# Binding the strand edge and loops of a DUF5780 domain

An exposed strand edge offers backbone hydrogen bonds, but water offers the same, so a binder must also fit the side chains around it. On this DUF5780 domain-containing protein, that meant a surface where aromatic and aliphatic groups lay among acids, amides and a lysine. The problem was to cover the greasy parts without leaving polar groups buried and unpaired.

Target sequence: MYPDLLSAVAKNNSAKEIKRIMIGFVAWDEAGNPVKLKANFDIHKDYYFSAESDELSMKPGDEYGRKNGLPLDAKVKVASFKAIVEQYEDVDGKIWDNPELREFNKVYVGKKLSEIENVDKYIYE

Starting binder, an 86-residue minibinder: MREVDFRRFDIRVERDGDGVRIRVRRRADNREYVYYHDRNPDGVDVRQLSPNILTVGLFDRDRIYVFIFHFEDDDVSASHISFRIR

This is the structural model for those sequences.
Amino acid sequence: MYPDLLSAVAKNNSAKEIKRIMIGFVAWDEAGNPVKLKANFDIHKDYYFSAESDELSMKPGDEYGRKNGLPLDAKVKVASFKAIVEQYEDVDGKIWDNPELREFNKVYVGKKLSEIENVDKYIYE
Amino acid sequence: MREVDFRRFDIRVERDGDGVRIRVRRRADNREYVYYHDRNPDGVDVRQLSPNILTVGLFDRDRIYVFIFHFEDDDVSASHISFRIR
Repeated sequence: MYPDLLSAVAKNNSAKEIKRIMIGFVAWDEAGNPVKLKANFDIHKDYYFSAESDELSMKPGDEYGRKNGLPLDAKVKVASFKAIVEQYEDVDGKIWDNPELREFNKVYVGKKLSEIENVDKYIYE
Repeated sequence: MREVDFRRFDIRVERDGDGVRIRVRRRADNREYVYYHDRNPDGVDVRQLSPNILTVGLFDRDRIYVFIFHFEDDDVSASHISFRIR
């Protein structure tokens, strides 16, 4: 059974309301091989897929994303995936960029699951 | 998991001034769920993602804005996400 939508729940652990969030996705098939992700409506595919949700009203402590995410092209079959918050913007327009994003990409993008060590270290929020 | 039942919901995508309005109307009581995109897109497409999930794609040059509708019994919830075509 393969998902049609890759959803990642983000929690606002800051003191400010968040109005915009950017999330990146990486995924693997049943054999642990990296999958090139392709959203429905899109013609491009890549091992790392970045998407944005704006006009949010995430007060401190709120969660978002349970029913949002990457709508997958029908031919893309994902057995497992990981997500990372790339960036968020609060209501004052201040931007937080995730300092772990570069390492996340280096560790996961285009890599087989069997080649990855300490897989849980690099997922925040 | 059931397919979206269009006998129970009327879904329309309409121009609304300088943007686009997506209307989801429950036929039983005419309750409306209204969602806005504040830019006129170059194109609009509708695609059923799964039995209970409908997506409306709004094409705006270098970005695709996707409204994701979840239909559960007699209710609907929506979110949206966007990404660069490059």

All structures here were predicted, and every change in binding came from a computational model's rating of them, not from measurement.

In the starting design, the binder's seventh strand made backbone hydrogen bonds to target E52, S53 and N68, while side chains from neighboring strands surrounded target F41. A script chose the swaps, and each variant was built on the running best and compared with it.

## The rim near target H44

The first variant changed I to T at position 68 and R to Q at position 86. Binder I68, on the sixth strand, had rested against target L5, and R86, at the chain's end, against target H44. It was a poorer predicted binder. T68 only grazed target P71, Q86 hardly reached H44, and binder L49 and S50 left target D4. Shorter side chains probably covered less surface, though neither swap could be blamed individually.

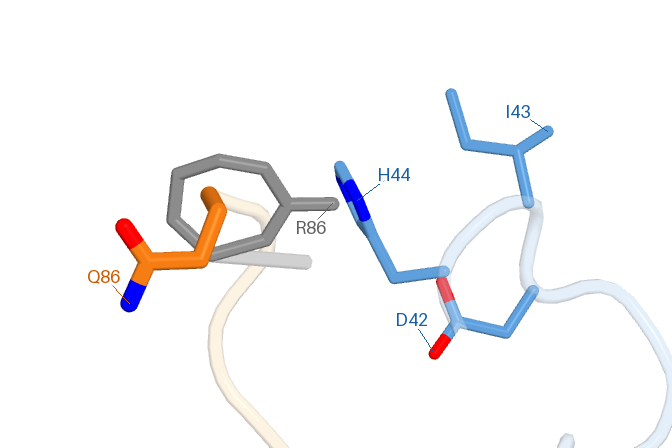
R to Q at position 86 near target D42, I43 and H44, with the old side chain gray, the new one orange and target residues blue. Dashes in these pictures mark polar contacts in a single prediction; the text follows the consensus of the predictions, so the two can differ.

Next came D to A at position 45 and I to R at position 85. Binder D45 had lain against target F41, and I85, in the tail, had brushed target D42 and H44. The variant scored level with the running best and was set aside. Alanine still met F41 and arginine remained peripheral, suggesting that neither original side chain was essential.

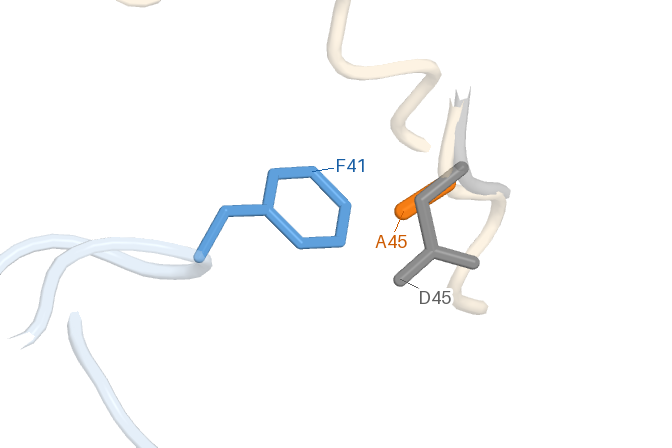
D to A at position 45, beside target F41.

## The pocket around target F49

On the seventh strand, binder F83 sat among target A39, D42, F49 and A51. Swapping F to N at position 83 left predicted binding about the same, and the starting design stayed. Asparagine kept the F49 contact and hydrogen-bonded to the backbone of target S50. That bond, with rearrangements nearby, may have offset the missing ring.

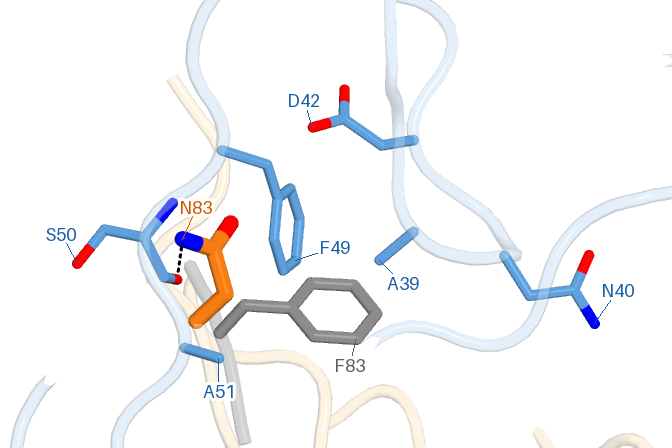
F to N at position 83, with target A39, D42, F49, S50 and A51.

The same phenylalanine, in the same pocket, was then swapped F to W at position 83. This variant was superior by the score and became the running best. Tryptophan kept the old contacts, reached target P71 and hydrogen-bonded to target D42. Its indole NH can pair with a carboxylate, so it plausibly combined the coverage of phenylalanine with the kind of polar bonding that asparagine had offered.

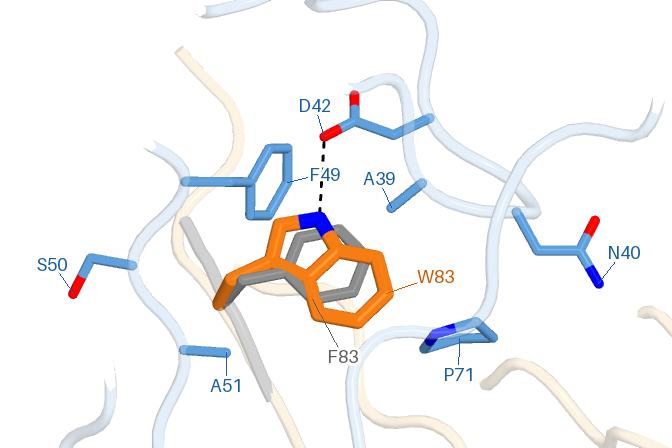
F to W at position 83, with target A39, D42, F49, A51 and P71.

## Across the binder's sheet

Binder V66, on the sixth strand, touched target F41. The swap of V to I at position 66 brought a predicted loss. Isoleucine reached target P71 as well, but binder T55 lost its contact with F41, and both T55 and binder R47 lost hydrogen bonds to target N40. The extra carbon may have nudged that target loop out of place.

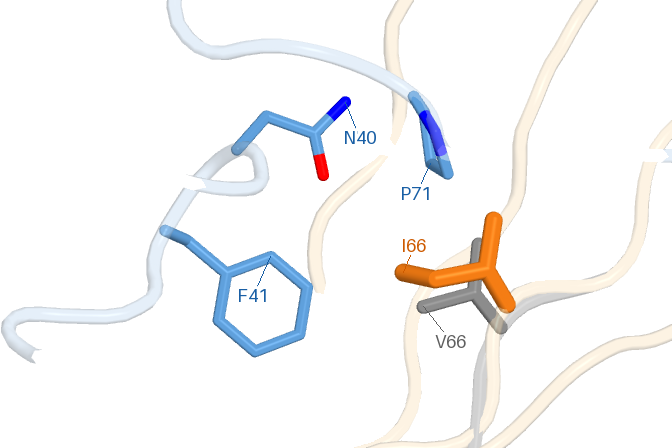
V to I at position 66, with target N40, F41 and P71.

Another variant changed R to Y at position 27, a binder loop site with no consistent target contact. It scored below the running best. Tyrosine stayed clear of the target too, yet binder L49 lost target P71 and binder T55 its bond to target N40. No direct contact explained these shifts.

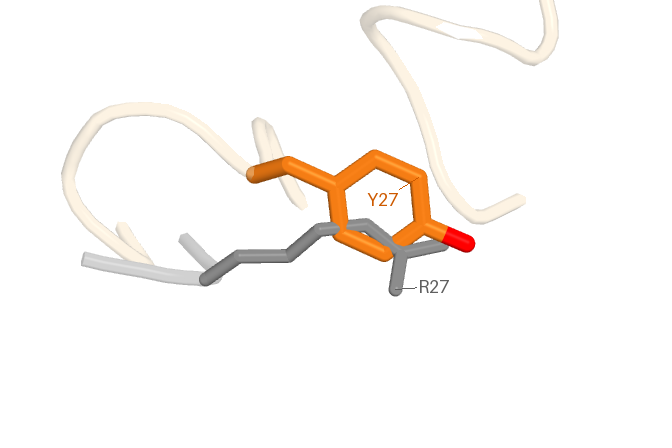
R to Y at position 27, with no target residue near enough to draw.

V to L at position 66 was paired with H to Y at position 80. Binder V66 had touched target F41, while H80, on the seventh strand, had hydrogen-bonded to target D54 and, through its backbone, to target S53 and N68. The predicted loss was large. Tyrosine kept those backbone bonds but gave up D54. Leucine, like isoleucine, reached target P71 while binder T55 lost N40 and F41. Crowding at 66 and the missing D54 bonds could both have contributed.

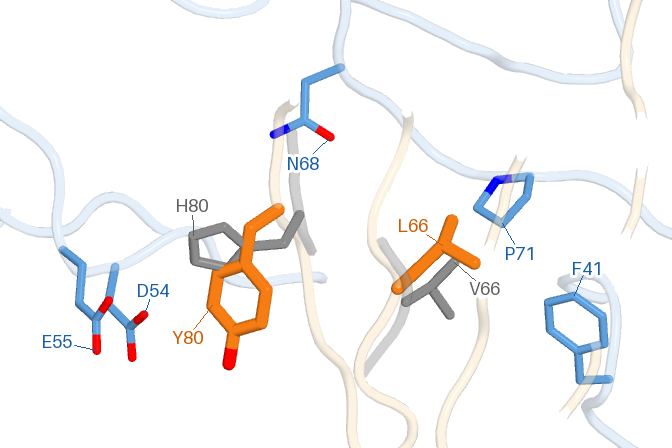
H to Y at position 80 and V to L at position 66, with target F41, D54, E55, N68 and P71.

Binder I81, also on the seventh strand, lay against target A51 and G69. With I to N at position 81, the design was expected to be a much weaker binder. It could no longer be placed reliably on the target, so its contacts were unknown. An amide buried against alanine and glycine would probably give up water without finding good replacement partners.

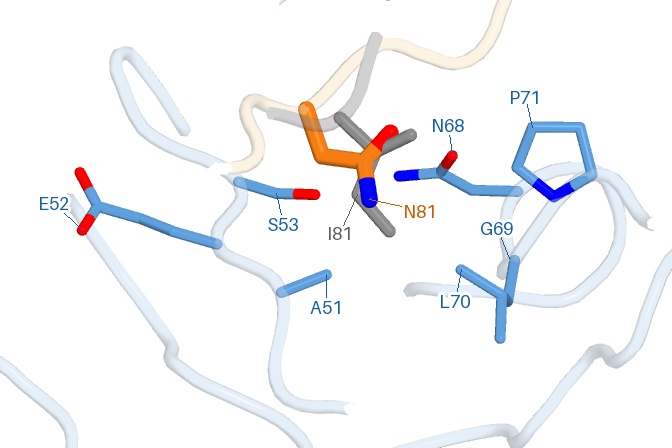
I to N at position 81, laid onto the earlier design's pose, with target A51, E52, S53, G69 and P71.

The following variant combined L to E at position 49 with R to A at position 63. Binder L49, on the fourth strand, had covered target D4, L5 and P71, and R63, on the sixth, had formed a salt bridge with target E52. It was inferior by the score. Glutamate put a negative charge near D4, alanine lost the bridge, and binder T55 again left target N40 and F41. Repulsion, lost packing or the broken ion pair could each have mattered.

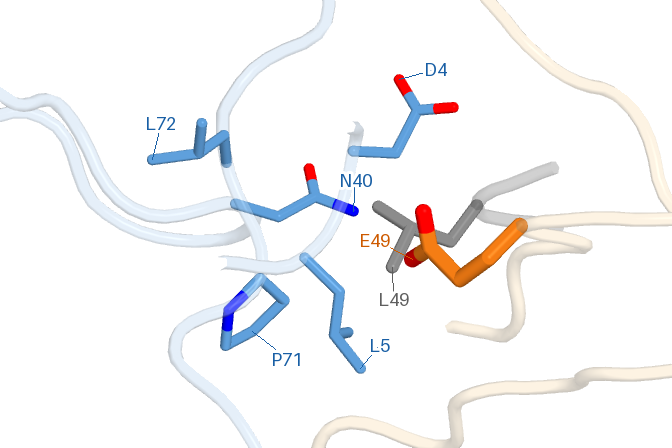
L to E at position 49, with target D4, L5, N40, P71 and L72.

## The strand edge and the target's K67 loop

Binder E72, on the sixth strand, formed a salt bridge with target K67. Changing E to L at position 72 gave a poorer predicted binder. Leucine only skimmed the lysine, and binder L49 and T55 also lost contacts. Removing the lysine's charged partner was the likeliest cause.

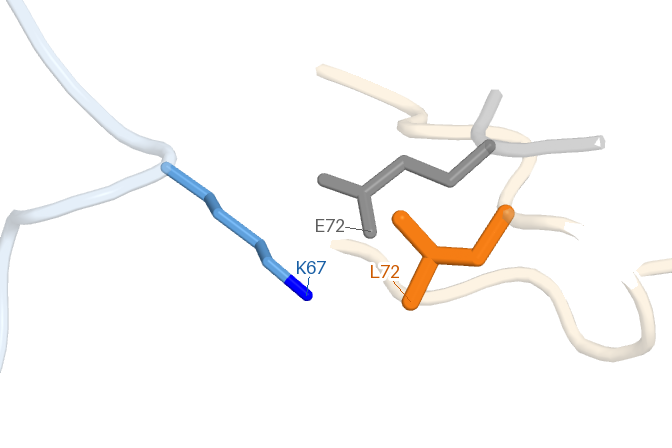
E to L at position 72 beside target K67, with the old binder laid onto the new pose.

F to I at position 69 arrived with S to N at position 79. Binder F69, on the sixth strand, had made no lasting target contact, while S79, on the seventh, had hydrogen-bonded to target N68 and the backbone of target K67. The result was a predicted gain, and both swaps joined W83 in the running best. Asparagine kept the K67 bond, lay against N68 without bonding to it, and found a hydrogen bond to target Y64. Its longer reach may have helped, but I69, though still off the interface, could have acted through the binder's fold.

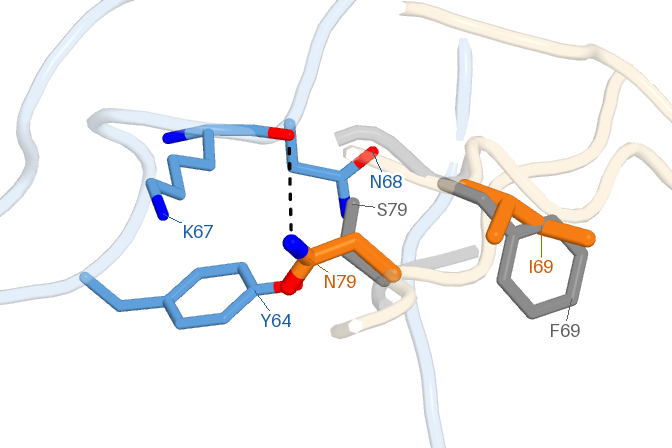
S to N at position 79 and F to I at position 69, with target Y64, K67 and N68.

Then came R to N at position 63 and H to D at position 70, both on the sixth strand. Binder R63 had paired with target E52, and H70 had leaned on target K67 and bonded to its backbone. This variant scored far below the running best. No dependable binding arrangement emerged. Asparagine cannot form a salt bridge, and aspartate cannot normally donate a hydrogen bond to a backbone carbonyl, so either swap might have removed an anchor.

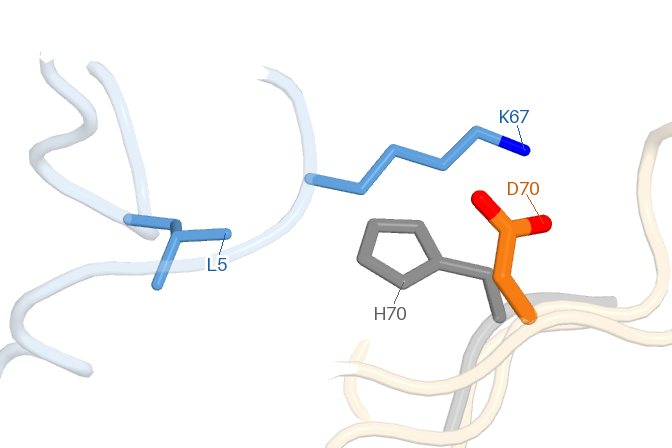
H to D at position 70, laid onto the earlier design's pose, with target L5 and K67.

D to N at position 38 was tried with I to V at position 81. Binder D38, in a loop, had no regular target partner in the running best, and I81 touched target A51 and G69. Predicted binding was essentially unchanged, and neither swap was kept. N38 stayed clear, and valine held the same contacts, although binder N79 lost target Y64 and binder W83 lost A51. Set against the asparagine result, this suggested that nonpolar character mattered more at 81 than exact size.

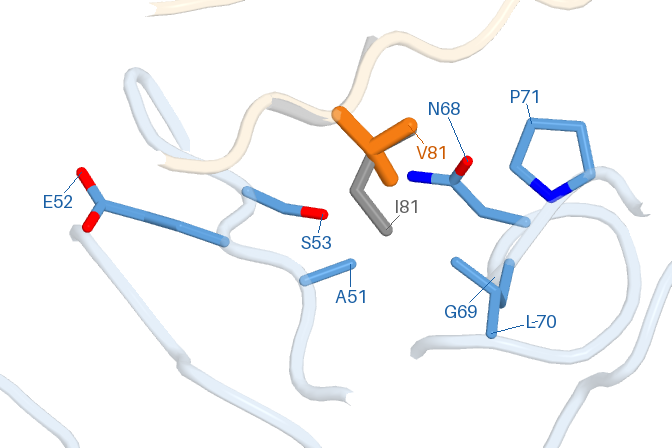
I to V at position 81, with target A51, E52, S53 and G69.

I to V at position 81, over target A51 and G69, appeared again with N to G at position 30, a binder strand site away from the target. The score drew no real distinction, so the running best stood. G30 made no contact, valine again met A51 and G69, and binder N79 again lost its bond to target Y64. That bond was apparently dispensable here, which cautioned against crediting it with the earlier gain.

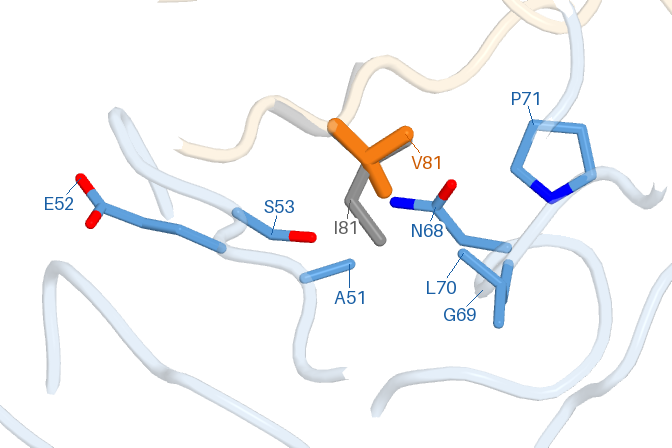
I to V at position 81, with target A51, N68, G69, L70 and P71.

A further variant carried P to V at position 41 and S to E at position 77. Binder P41 sat in a loop off the interface, and S77, on the seventh strand, grazed target K67. There was neither a predicted gain nor a loss, and the swaps were dropped. V41 remained out of contact, while glutamate formed a salt bridge with K67. Since binder E72 already paired with that lysine, another acid may have had little to add.

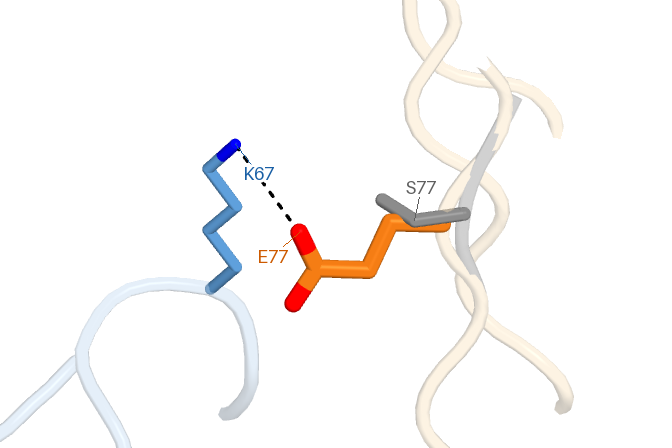
S to E at position 77, beside target K67.

## Around target F41

Binder G57, on the fifth strand, only brushed target F41. The swap of G to F at position 57 made a far poorer predicted binder. The new ring met target N40 and F41, but binder T55 lost both, and binder S50 left target D4. Glycine had probably provided the space that F41 needed to settle against the sheet.

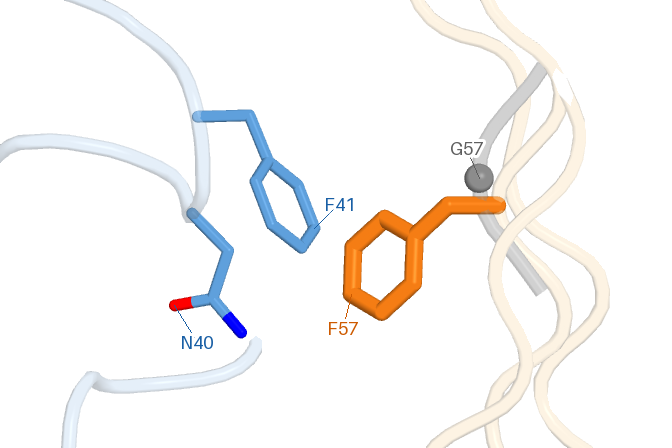
G to F at position 57, with target N40 and F41.

F to I at position 59 came with D to E at position 62. Binder F59, on the fifth strand, had rested on target F41, while D62, in a loop, had no stable target contact. The variant scored on a par with the running best and was not adopted. Isoleucine hardly reached F41 and E62 stayed away, suggesting that this ring contact was a minor one.

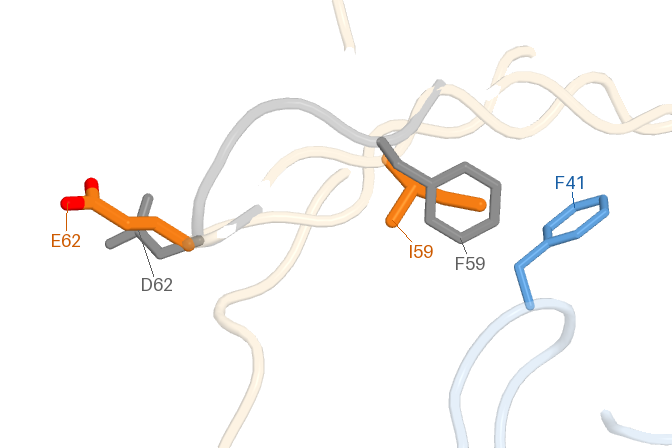
F to I at position 59 and D to E at position 62, with target F41.

## What this target wants from a binder

The overall best carried F to W at position 83, F to I at position 69 and S to N at position 79. It was a far better predicted binder than the starting design, with a confidently modelled interface.

Its sequence: MREVDFRRFDIRVERDGDGVRIRVRRRADNREYVYYHDRNPDGVDVRQLSPNILTVGLFDRDRIYVFIIHFEDDDVSANHISWRIR

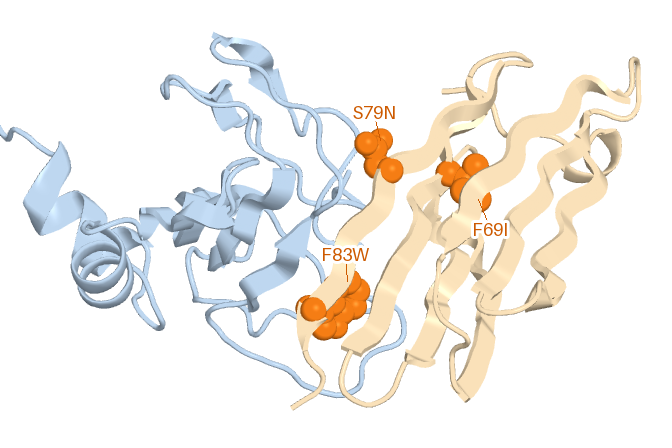
The final complex, with the target pale blue, the binder pale orange and side chains that differ from the start as orange spheres.

The predictions favored a binder strand bonded along target E52 and S53, with a nonpolar isoleucine or valine at binder position 81 and tryptophan at 83, whose ring covered the F49 pocket and bonded to target D42. Around target F41 they favored leaving room, with binder G57 and V66 beside T55, which bonded to target N40. At target K67 they favored an acid at binder position 72, with no evident benefit from another at 77.

Evidence from paired swaps was less certain. It supported N79 together with I69, and keeping nonpolar L49 and I68 near target P71 and L5, R63 opposite target E52, H70 at the K67 loop, H80 on the strand edge and R86 against target H44, all on the binder.

The predictions weighed against a polar amide at binder position 81, added bulk at 57 or 66, the loss of existing salt bridges and, more tentatively, an acid facing target D4. New contacts did not ensure a predicted gain, particularly when established ones were lost nearby.